An arginine in a loop of the target stands out at this site, where it meets both chains of the starting antibody. The target is the Gnk2-homologous domain of cysteine-rich receptor-like protein kinase 21 from Arabidopsis thaliana, and the binder is an Fv with a heavy chain (HC) and a light chain (LC). All structures and effects on binding are computed estimates, presumably sensible but not measured.

Target: AEYIEYKYNTSFGQTNLTEFKSTWQALMDRVINKVDGSLYANSIQELGSFPFRSIYAIAQCNKDLTKLNCEKCLQHLRIDNRSCCRGIQVGYIARTSCFMRWDLQPF

Starting Fv: VH: QVQLQQSGPRLVRPSQTLSLTCAISGDSVTNSDYEWNWIRQSPSRGLEWLGYTEYLKFWFNDYAVSVKSRITVNPDTSRNQFTLQLNSVTPEDTALYYCARDDNDGTFDYWGQGTLVTVSS VL: QSALTQPASVSGSPGQSITISCTGTSSDIGRFDFVSWYQQHPDKAPKVLLYYVSERPSGVSSRFSGSKSGNTASLTISGLQAEDQADYHCSSDAIGEHVVFGGGTKLTVL

Co-folded model of the target and the binder:
């Protein structure tokens, strides 16, 4: 499998990692649940410590995937995030058949 | 309170399969906030992560390179437990085996009691 | 071949402070802030003392503190007590591997 690590050097302090982790996971749940027959979705999740800040995400699969295989691919990217990109506020991860991207700014 | 209770045989002959079970109470093997791991400890190698299983709407596994060709970690949702199978064991697999829960950030907050497995004729 | 290097042993007297080092590479400790420390008494399973480099779980004494600089993480035990005599293990996330451990440090309290 192929993925691309992409990060802007923006970091939380140690006390923010737990909040960022949970917020990012909630966002991934929402965006993956929105991926439907179009094999594409975007979503937004507010950060609890920063009530006027949000994480923006998209997820997309190759058009030849079934909905089930797309969801499985995207869930695998959440696991890949732990290997490359934990706590990184801006980045994306790609596999051959799917990718996801997140940012603190709309895109 | 989360508790991990291990069971399995303590003596295994070379070339056989080592099988251990870790029963979970106070949490669920399907809890997507956690990974369910096997770790072993020997005097020569210290603590060594072996592999895990986790549920993110699908089951996923990963295994240490050193054992990847011989290891399987399987959940059993009906009994709320997970198992280790290590095939084709040799005396080098003699170790104290632990199961442990990981919070996805490499922090093992609950451990089983440990099972000393000896591989010999 | 332990992925993280710890001293084999350290010793101290009651009341002293001691520090145990854990040195890795830019692929583990130097990359991630997901460093943990475990205390292990004889015939017992390890118990987490610190996570995220320096965070203490509820119920762990503030005598235990942690830090990281470059590729080296450190555990400091202040006000050393007899019951601190144990083995101490560090761990870190690592690129290409899930979690790697140090070789362990035996602390003797004299």
């Amino acid at each position: 499998a192929e993925y691309i690590e992409y990060k802007y050097n923006t970091s939380f302090g140690q006390t923010n990692l737990t909040e960022f982790k949970s917020t990012w996971q909630a966002l991934m749940d929402r965006v993956i649940n929105k991926v439907d027959g179009s094999l594409y979705a975007n979503s937004i999740q507010e950060l609890g410590s920063f009530p006027f800040r949000s994480i923006y995400a998209i997820a997309q699969c190759n058009k030849d995937l079934t909905k089930l295989n797309c969801e499985k691919c995207l869930q695998h990217l959440r696991i890949d995030n732990r290997s490359c990109c934990r706590g990184i506020q801006v980045g994306y991860i790609a596999r051959t058949s799917c990718f996801m991207r997140w940012d603190l700014q709309p895109f | 309170q989360v508790q991990l209770q291990q069971s399995g045989p303590r003596l295994v002959r070379p070339s056989q399969t080592l099988s251990l079970t870790c029963a979970i109470s106070g949490d669920s093997v399907t809890n997507s906030d956690y990974e369910w791991n096997w770790i072993r400890q020997s005097p020569s190698r210290g603590l060594e992560w072996l592999g895990y299983t986790e549920y993110l709407k699908f089951w996923f596994n990963d295994y240490a390179v050193s054992v990847k060709s011989r290891i399987t970690v399987n959940p059993d949702t009906s009994r709320n437990q997970f198992t280790l199978q290590l095939n084709s064991v040799t005396p080098e697999d003699t170790a104290l085996y632990y199961c442990a829960r990981d919070d996805n950030d490499g922090t093992f907050d609950y451990w089983g009691q440990g099972t000393l497995v000896t591989v010999s004729s | 071949q332990s992925a993280l290097t710890q001293p084999a042993s350290v010793s101290g007297s009651p009341g002293q402070s001691i520090t145990i080092s854990c040195t890795g590479t830019s692929s583990d400790i130097g990359r991630f802030d997901f460093v943990s420390w475990y205390q292990q008494h004889p015939d017992k399973a390890p118990k987490v003392l610190l996570y995220y480099v320096s965070e203490r779980p509820s119920g762990v004494s503030s005598r235990f503190s942690g830090s990281k600089s470059g590729n080296t993480a450190s555990l400091t035990i202040s006000g050393l007590q007899a019951e601190d005599q144990a083995d101490y293990h560090c761990s870190s996330d690592a690129i290409g591997e899930h979690v790697v451990f140090g070789g362990g440090t035996k602390l003797t309290v004299l």

Numbering is sequential along each chain, and residues without HC or LC belong to the target. The loop arginine, Arg86, initially forms salt bridges with HC Asp105 and LC Asp93, while Arg82 pairs with HC Glu35 and HC Glu54. CDR-H2 covers a helical surface from Leu68 to Ile79. Each variant is compared with the parent sequence, meaning the best design so far.

## Variant 1

HC Glu35Asp with LC Phe34Tyr/His98Phe is predicted to bind slightly more weakly and is dropped. The shorter acid still pairs with Arg82, LC Tyr34 hydrogen-bonds to the Leu17 backbone, and LC Phe98 reaches Arg86. Lost bonds from HC Asp105 and LC Arg31 to the target backbone may offset these gains.

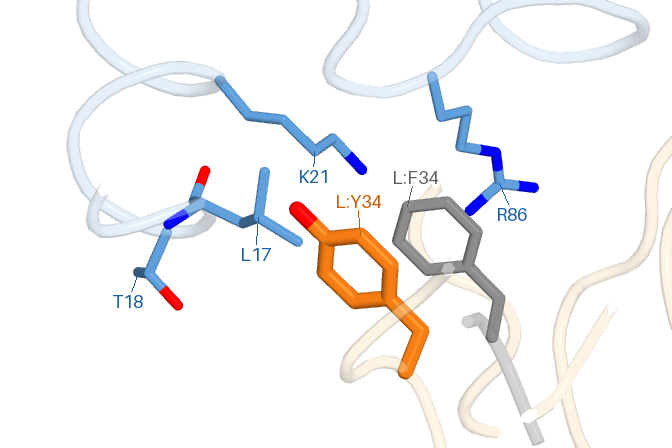
LC Phe34Tyr near Leu17, Thr18, Lys21 and Arg86, with the old side chain gray, the new one orange and target residues blue. Throughout, dashed lines are the polar contacts of just the one model drawn; the discussion ignores those that don't recur across predictions.

## Variant 2

LC Gly30Arg is predicted to improve binding and enters the parent sequence. Neither residue touches the target consistently, and HC Asp105 loses a backbone hydrogen bond to Arg86, so the contacts do not explain the gain.

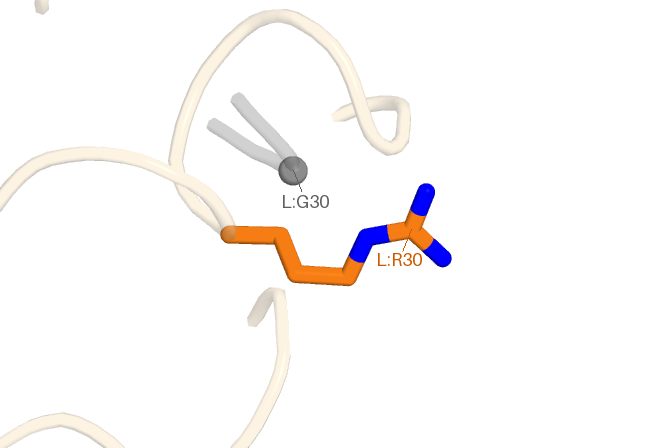
LC Gly30Arg, with no target residue near enough to draw.

## Variant 3

HC Glu54Tyr/Phe60Lys is predicted to destabilize the complex severely. The swaps remove an acid paired with Arg82 and a ring lying across Lys72, Gln75, His76 and Ile79. Either loss could matter, but the new pose is too uncertain to interpret.

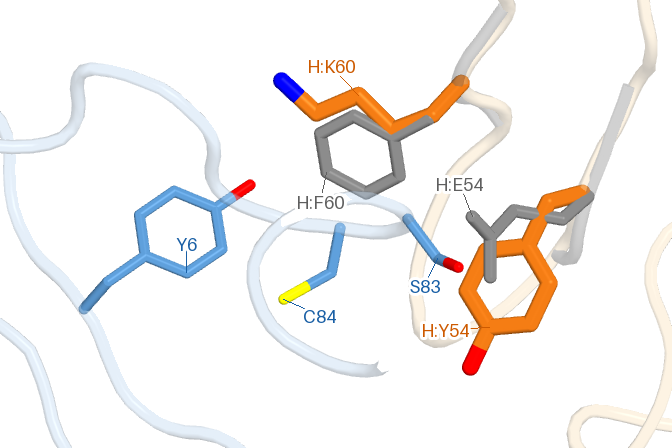
HC Glu54Tyr/Phe60Lys near Tyr6, Ser83 and Cys84, with the old binder overlaid on the new pose.

## Variant 4

With HC Phe58Trp and LC Phe34Arg, predicted binding is greatly reduced. In the parent sequence, HC Phe58 rests against Leu68, Glu71, Lys72 and Gln75, and LC Phe34 against Leu17 and Arg86. No reliable pose emerges, though extra bulk at the helix or a positive charge beside Arg86 could be responsible.

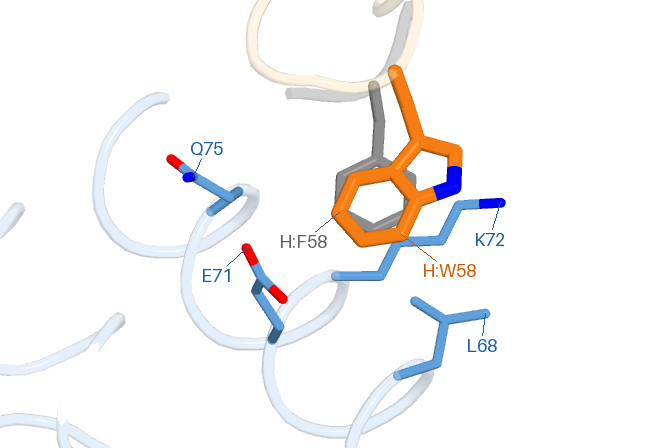
HC Phe58Trp with Leu68, Glu71, Lys72 and Gln75.

## Variant 5

LC Arg31Ile is predicted to impair binding. The arginine only brushes Cys84 and Ile88, whereas isoleucine settles against Phe12. That nonpolar contact brings no net benefit, and the contacts offer no clear reason why.

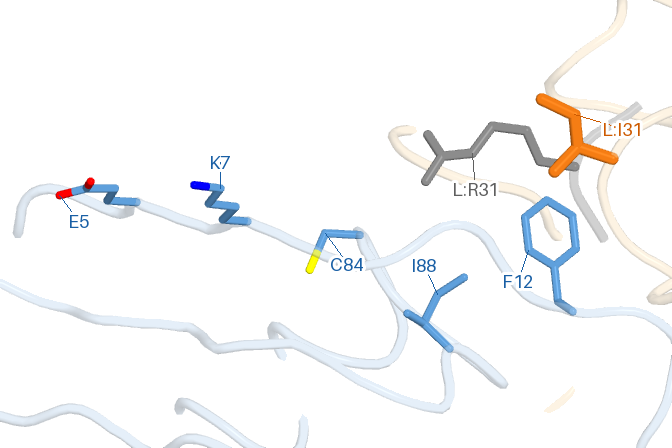
LC Arg31Ile among Glu5, Lys7, Phe12, Cys84 and Ile88.

## Variant 6

HC Tyr52Leu with LC Asp93Thr is predicted to bind much more weakly. Leucine loses the tyrosine's faint contact with Ile79 and Arg82, and threonine touches Arg86 but cannot keep the aspartate's salt bridge. The missing charge is a plausible cause, although HC Glu35 now pairs with Arg86.

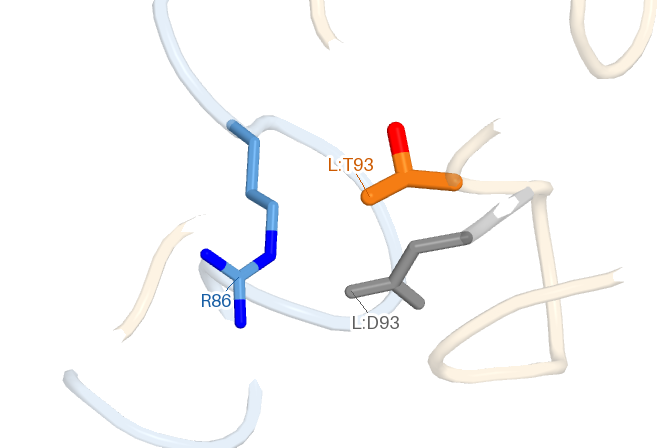
LC Asp93Thr beside Arg86.

## Variant 7

Predicted binding is reduced by HC Glu54Gln/Asn104Gln with LC Arg31Asn. HC Gln104 keeps the backbone hydrogen bond to Arg86, and LC Asn31 gains a bond to Tyr8. Arg82, however, loses its salt bridge to HC 54 and its packing against HC 104, which may contribute.

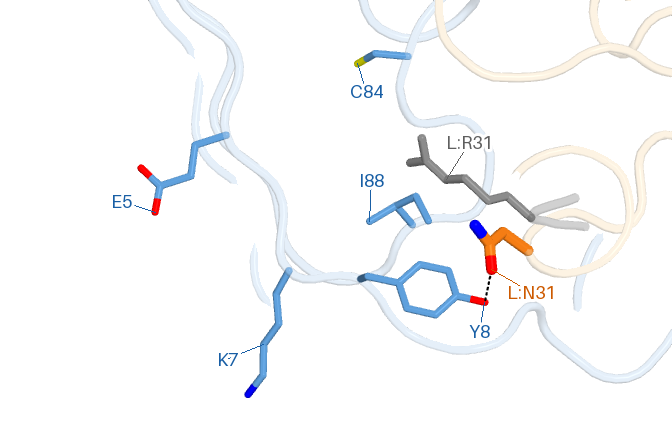
LC Arg31Asn with Glu5, Lys7, Tyr8, Cys84 and Ile88.

## Variant 8

HC Phe60His with LC Arg31Gln/Asp33Tyr is predicted to impair binding sharply. The original LC residues only graze the target, whereas HC Phe60 sits squarely on the helix. A more polar ring may suit that surface poorly, but no dependable pose is available to confirm it.

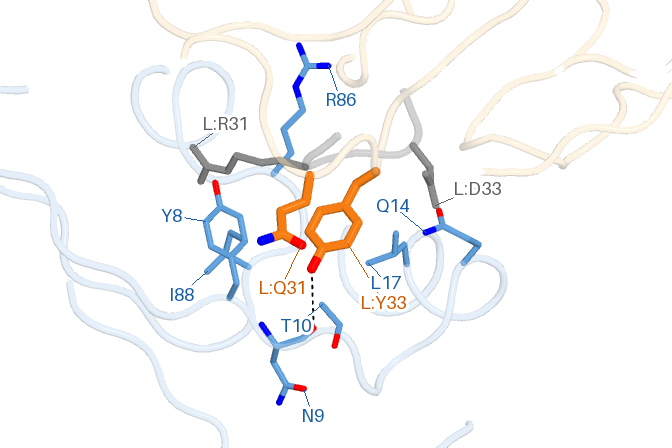
LC Arg31Gln/Asp33Tyr near Tyr8, Gln14, Leu17, Arg86 and Ile88.

## Variant 9

HC Lys57Ser leaves predicted binding essentially unchanged and is not kept. The lysine skims Glu71 and Gln75, while serine hydrogen-bonds to Glu71. This position appears to accept either polar side chain.

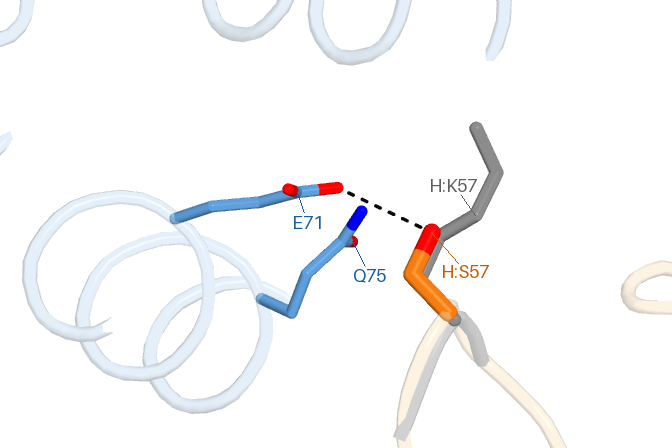
HC Lys57Ser beside Glu71 and Gln75.

## Variant 10

With HC Asn104Glu and LC Phe32Trp, predicted binding is about the same, so the parent sequence stays. The glutamate adds a salt bridge to Arg82 and a hydrogen bond to Gln25, while neither ring at LC 32 engages the target steadily. LC Asp93 loses its bridge to Arg86, perhaps cancelling the gain.

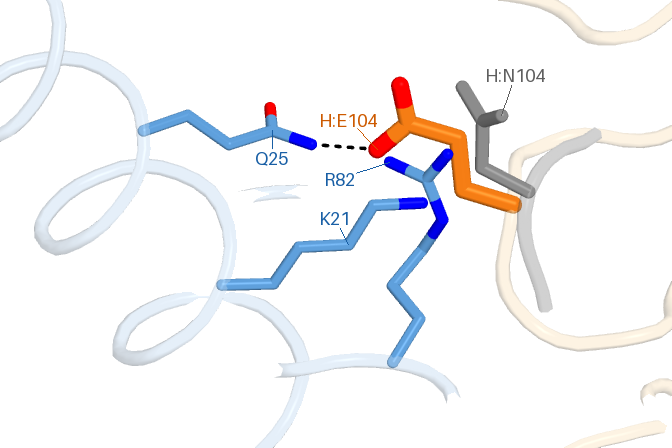
HC Asn104Glu with Lys21, Gln25 and Arg82.

## Variant 11

LC Arg31Asn alone probably reduces predicted binding and is set aside. The arginine's slight contacts with Cys84 and Ile88 disappear, and asparagine finds no lasting partner. Its Tyr8 bond in variant 7 therefore seems to depend on context.

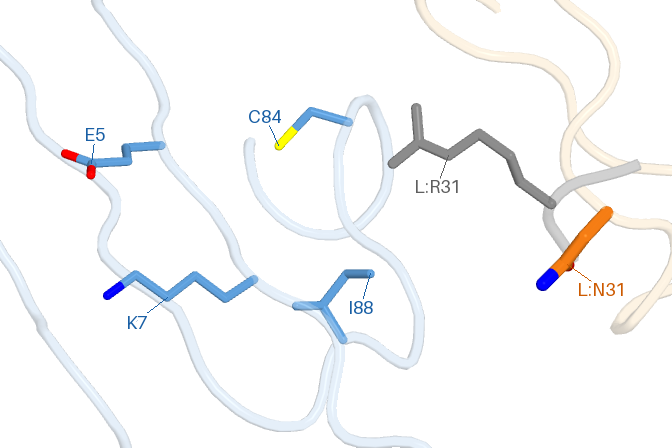
LC Arg31Asn near Glu5, Lys7, Cys84 and Ile88.

## Variant 12

HC Phe58Ser/Phe60Tyr with LC Ile95Trp is predicted to destabilize the complex greatly. One helix-covering ring is removed, the other gains a hydroxyl, and bulk is added where LC Ile95 has no stable contact. Lost packing is a reasonable explanation, but the binder cannot be placed with confidence.

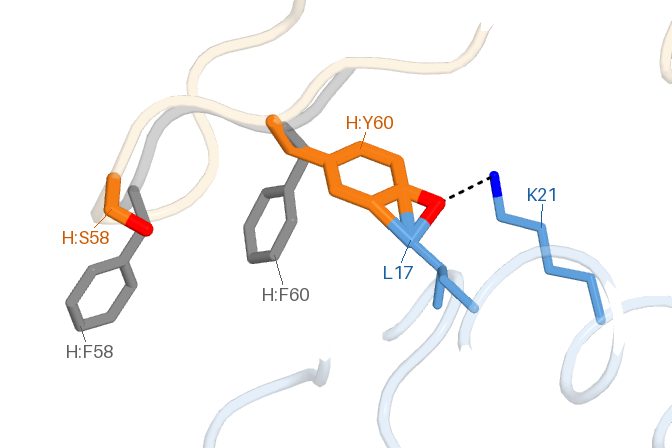
HC Phe58Ser/Phe60Tyr near Leu17 and Lys21, with the old binder overlaid on the new pose.

## Variant 13

HC Glu54Ile with LC Gly96Asp/His98Phe is predicted to bind more tightly and becomes the parent sequence. Where histidine has no regular partner, LC Phe98 lies against Arg86 and makes a backbone hydrogen bond to it. HC Ile54 gives up the Arg82 salt bridge for light contact with Ile79 and Arg82, and LC Asp96 stays off the target.

An aromatic face suits arginine's flat charged group, but LC Phe98 also appears in the slightly unfavorable variant 1, so it cannot take sole credit. The acid at HC 54 is evidently dispensable here.

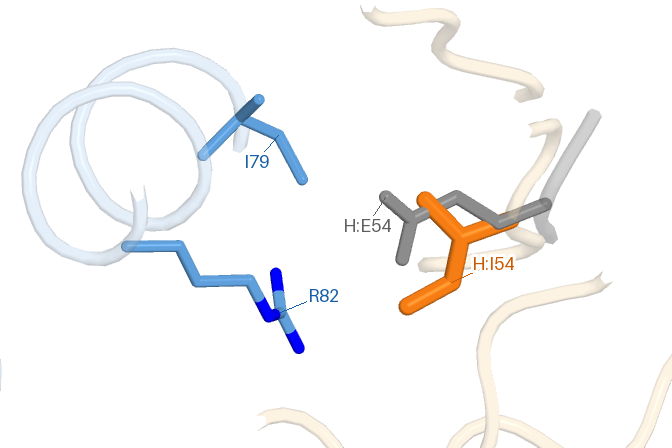
HC Glu54Ile beside Ile79 and Arg82.

## Variant 14

LC Phe34Tyr makes little difference to predicted binding and is not adopted. The ring still touches Leu17 and Arg86, and tyrosine adds hydrogen bonds to the Arg86 and Gly87 backbone. These may only repay the cost of taking the hydroxyl out of water.

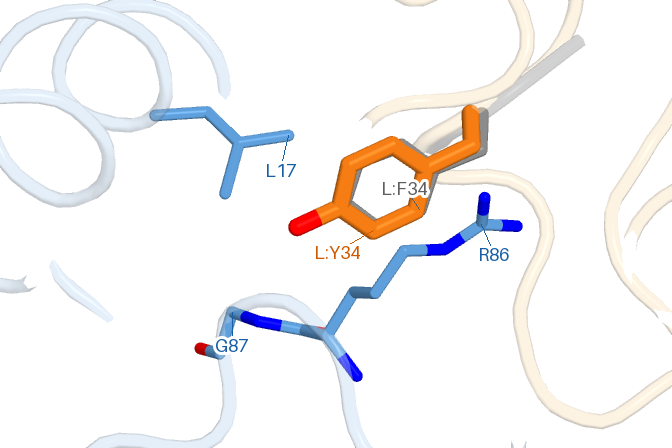
LC Phe34Tyr with Leu17, Arg86 and Gly87.

## Variant 15

Predicted binding falls steeply with HC Asp105Glu and LC Phe34Gln. The longer acid keeps the Lys21 salt bridge, and glutamine hydrogen-bonds to Lys21 and Arg86. Leu17, however, loses packing from both LC 34 and LC Tyr52, suggesting that polar bonds are a poor substitute for covering this leucine.

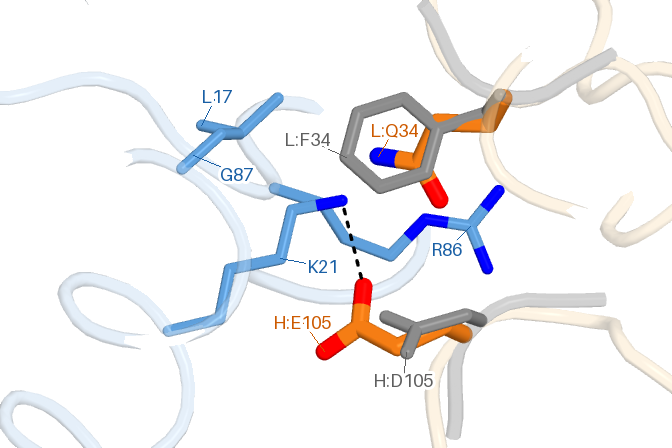
LC Phe34Gln and HC Asp105Glu with Leu17, Lys21, Arg86 and Gly87.

## Variant 16

HC Glu35Asp/Asn104Gly is predicted to stabilize the complex and joins the parent sequence. Both positions give up close packing against Arg82, though aspartate retains the salt bridge. Arg82 gains a hydrogen bond from HC Tyr52 and contact with LC Phe98, while LC Phe34 reaches Gly87. The smaller residues may let their neighbors close in.

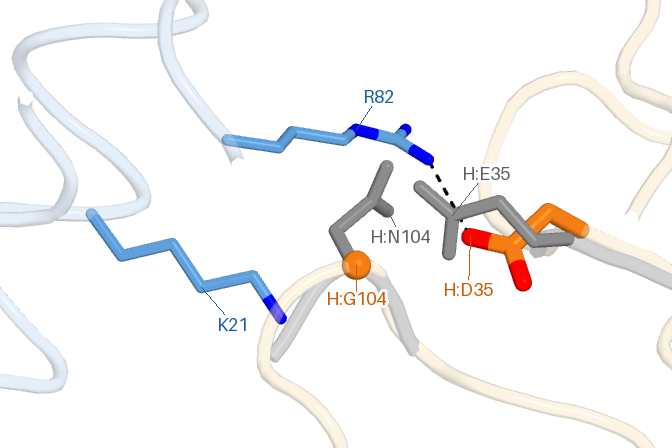
HC Glu35Asp/Asn104Gly with Lys21 and Arg82.

## Variant 17

On this parent sequence, LC Arg31Asn is predicted to bind far more weakly. The arginine now hydrogen-bonds to the Arg86 backbone, and asparagine offers no replacement. In addition, LC Arg30 approaches the like-charged Lys7, and HC contacts with Lys21, Ile79 and Arg82 are lost, suggesting a wider disturbance.

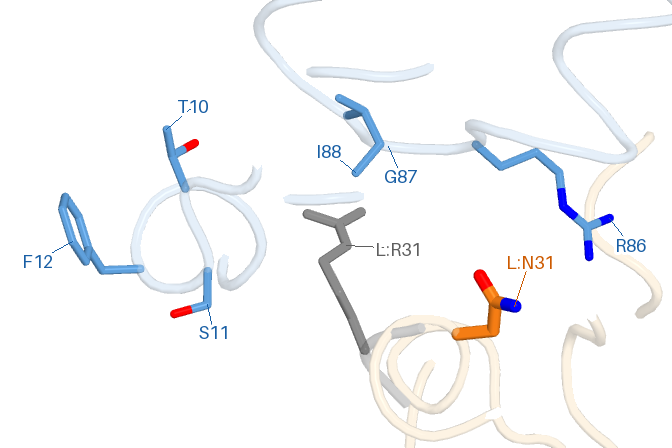
LC Arg31Asn near Thr10, Ser11, Phe12, Arg86, Gly87 and Ile88.

## Variant 18

HC Asp105Gln with LC Asp96Met/Phe98Gln is predicted to impair binding severely. Both new LC residues hydrogen-bond to Ser83, but the ring against Arg82 and Arg86 is gone. Lys21 hydrogen-bonds to HC Gln105 and loses its salt bridges to HC 103 and HC 105. Either the missing ring or the missing charge could explain the drop.

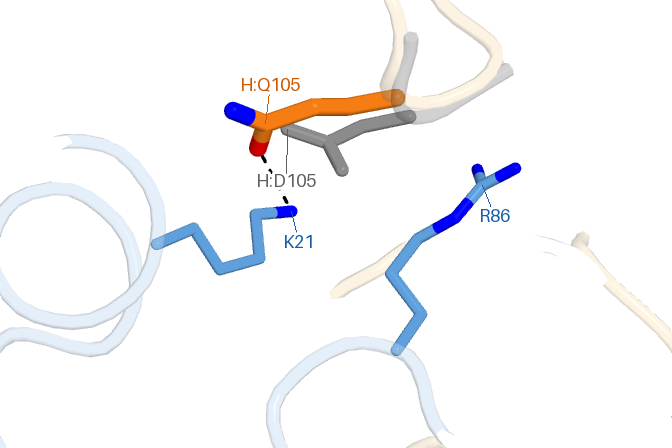
HC Asp105Gln beside Lys21 and Arg86.

## Variant 19

Predicted binding holds roughly steady with LC Arg31Ser, and the parent sequence is retained. Serine loses the Arg86 backbone bond just as asparagine does in variant 17. That bond alone therefore cannot explain the asparagine penalty.

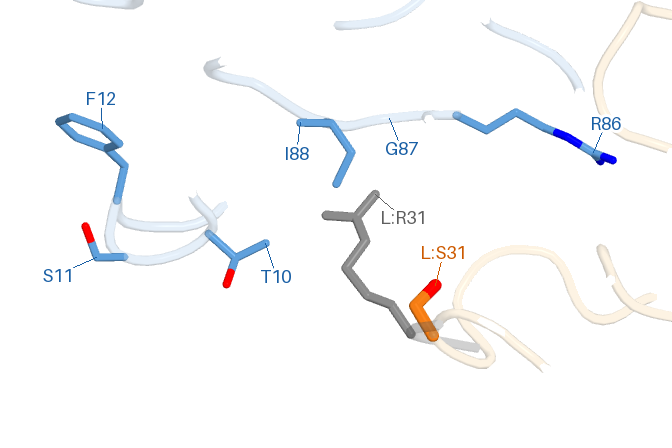
LC Arg31Ser near Thr10, Ser11, Phe12, Arg86, Gly87 and Ile88.

## What the target wants

The best design is variant 16, which is predicted to bind far more tightly than the starting Fv and has a confidently modelled interface. It carries HC Glu35Asp/Glu54Ile/Asn104Gly and LC Gly30Arg/Gly96Asp/His98Phe.

Final Fv: VH: QVQLQQSGPRLVRPSQTLSLTCAISGDSVTNSDYDWNWIRQSPSRGLEWLGYTIYLKFWFNDYAVSVKSRITVNPDTSRNQFTLQLNSVTPEDTALYYCARDDGDGTFDYWGQGTLVTVSS VL: QSALTQPASVSGSPGQSITISCTGTSSDIRRFDFVSWYQQHPDKAPKVLLYYVSERPSGVSSRFSGSKSGNTASLTISGLQAEDQADYHCSSDAIDEFVVFGGGTKLTVL

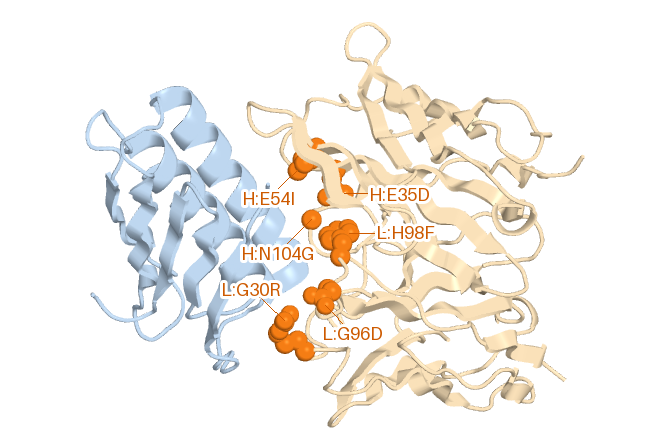
The final complex, with the target pale blue, the binder pale orange and side chains that differ from the start as orange spheres.

The predictions favor a mix of acids and aromatic rings around the target's basic residues. HC Asp35 and HC Tyr52 hold Arg82, LC Asp93 adjoins Arg86, and LC Phe98 touches both arginines. HC Asp103 and HC Asp105 pair with Lys21. Further acids near Arg82 seem unnecessary, since the favored combination has isoleucine at HC 54 and glycine at HC 104.

They also favor aromatic cover on two surfaces: HC Phe58 and HC Phe60 along the helix from Leu68 to Ile79, and phenylalanine or tyrosine at LC 34 over Leu17. Serine is tolerated at HC 57 and LC 31.

Asparagine and isoleucine at LC 31 are disfavored even as single swaps. Replacing the CDR-H2 phenylalanines, removing the ring at LC 34 or LC 98, or neutralizing LC Asp93 or HC Asp105 also looks risky, although that evidence comes from combined swaps. New hydrogen bonds alone are a poor guide to predicted binding at this site.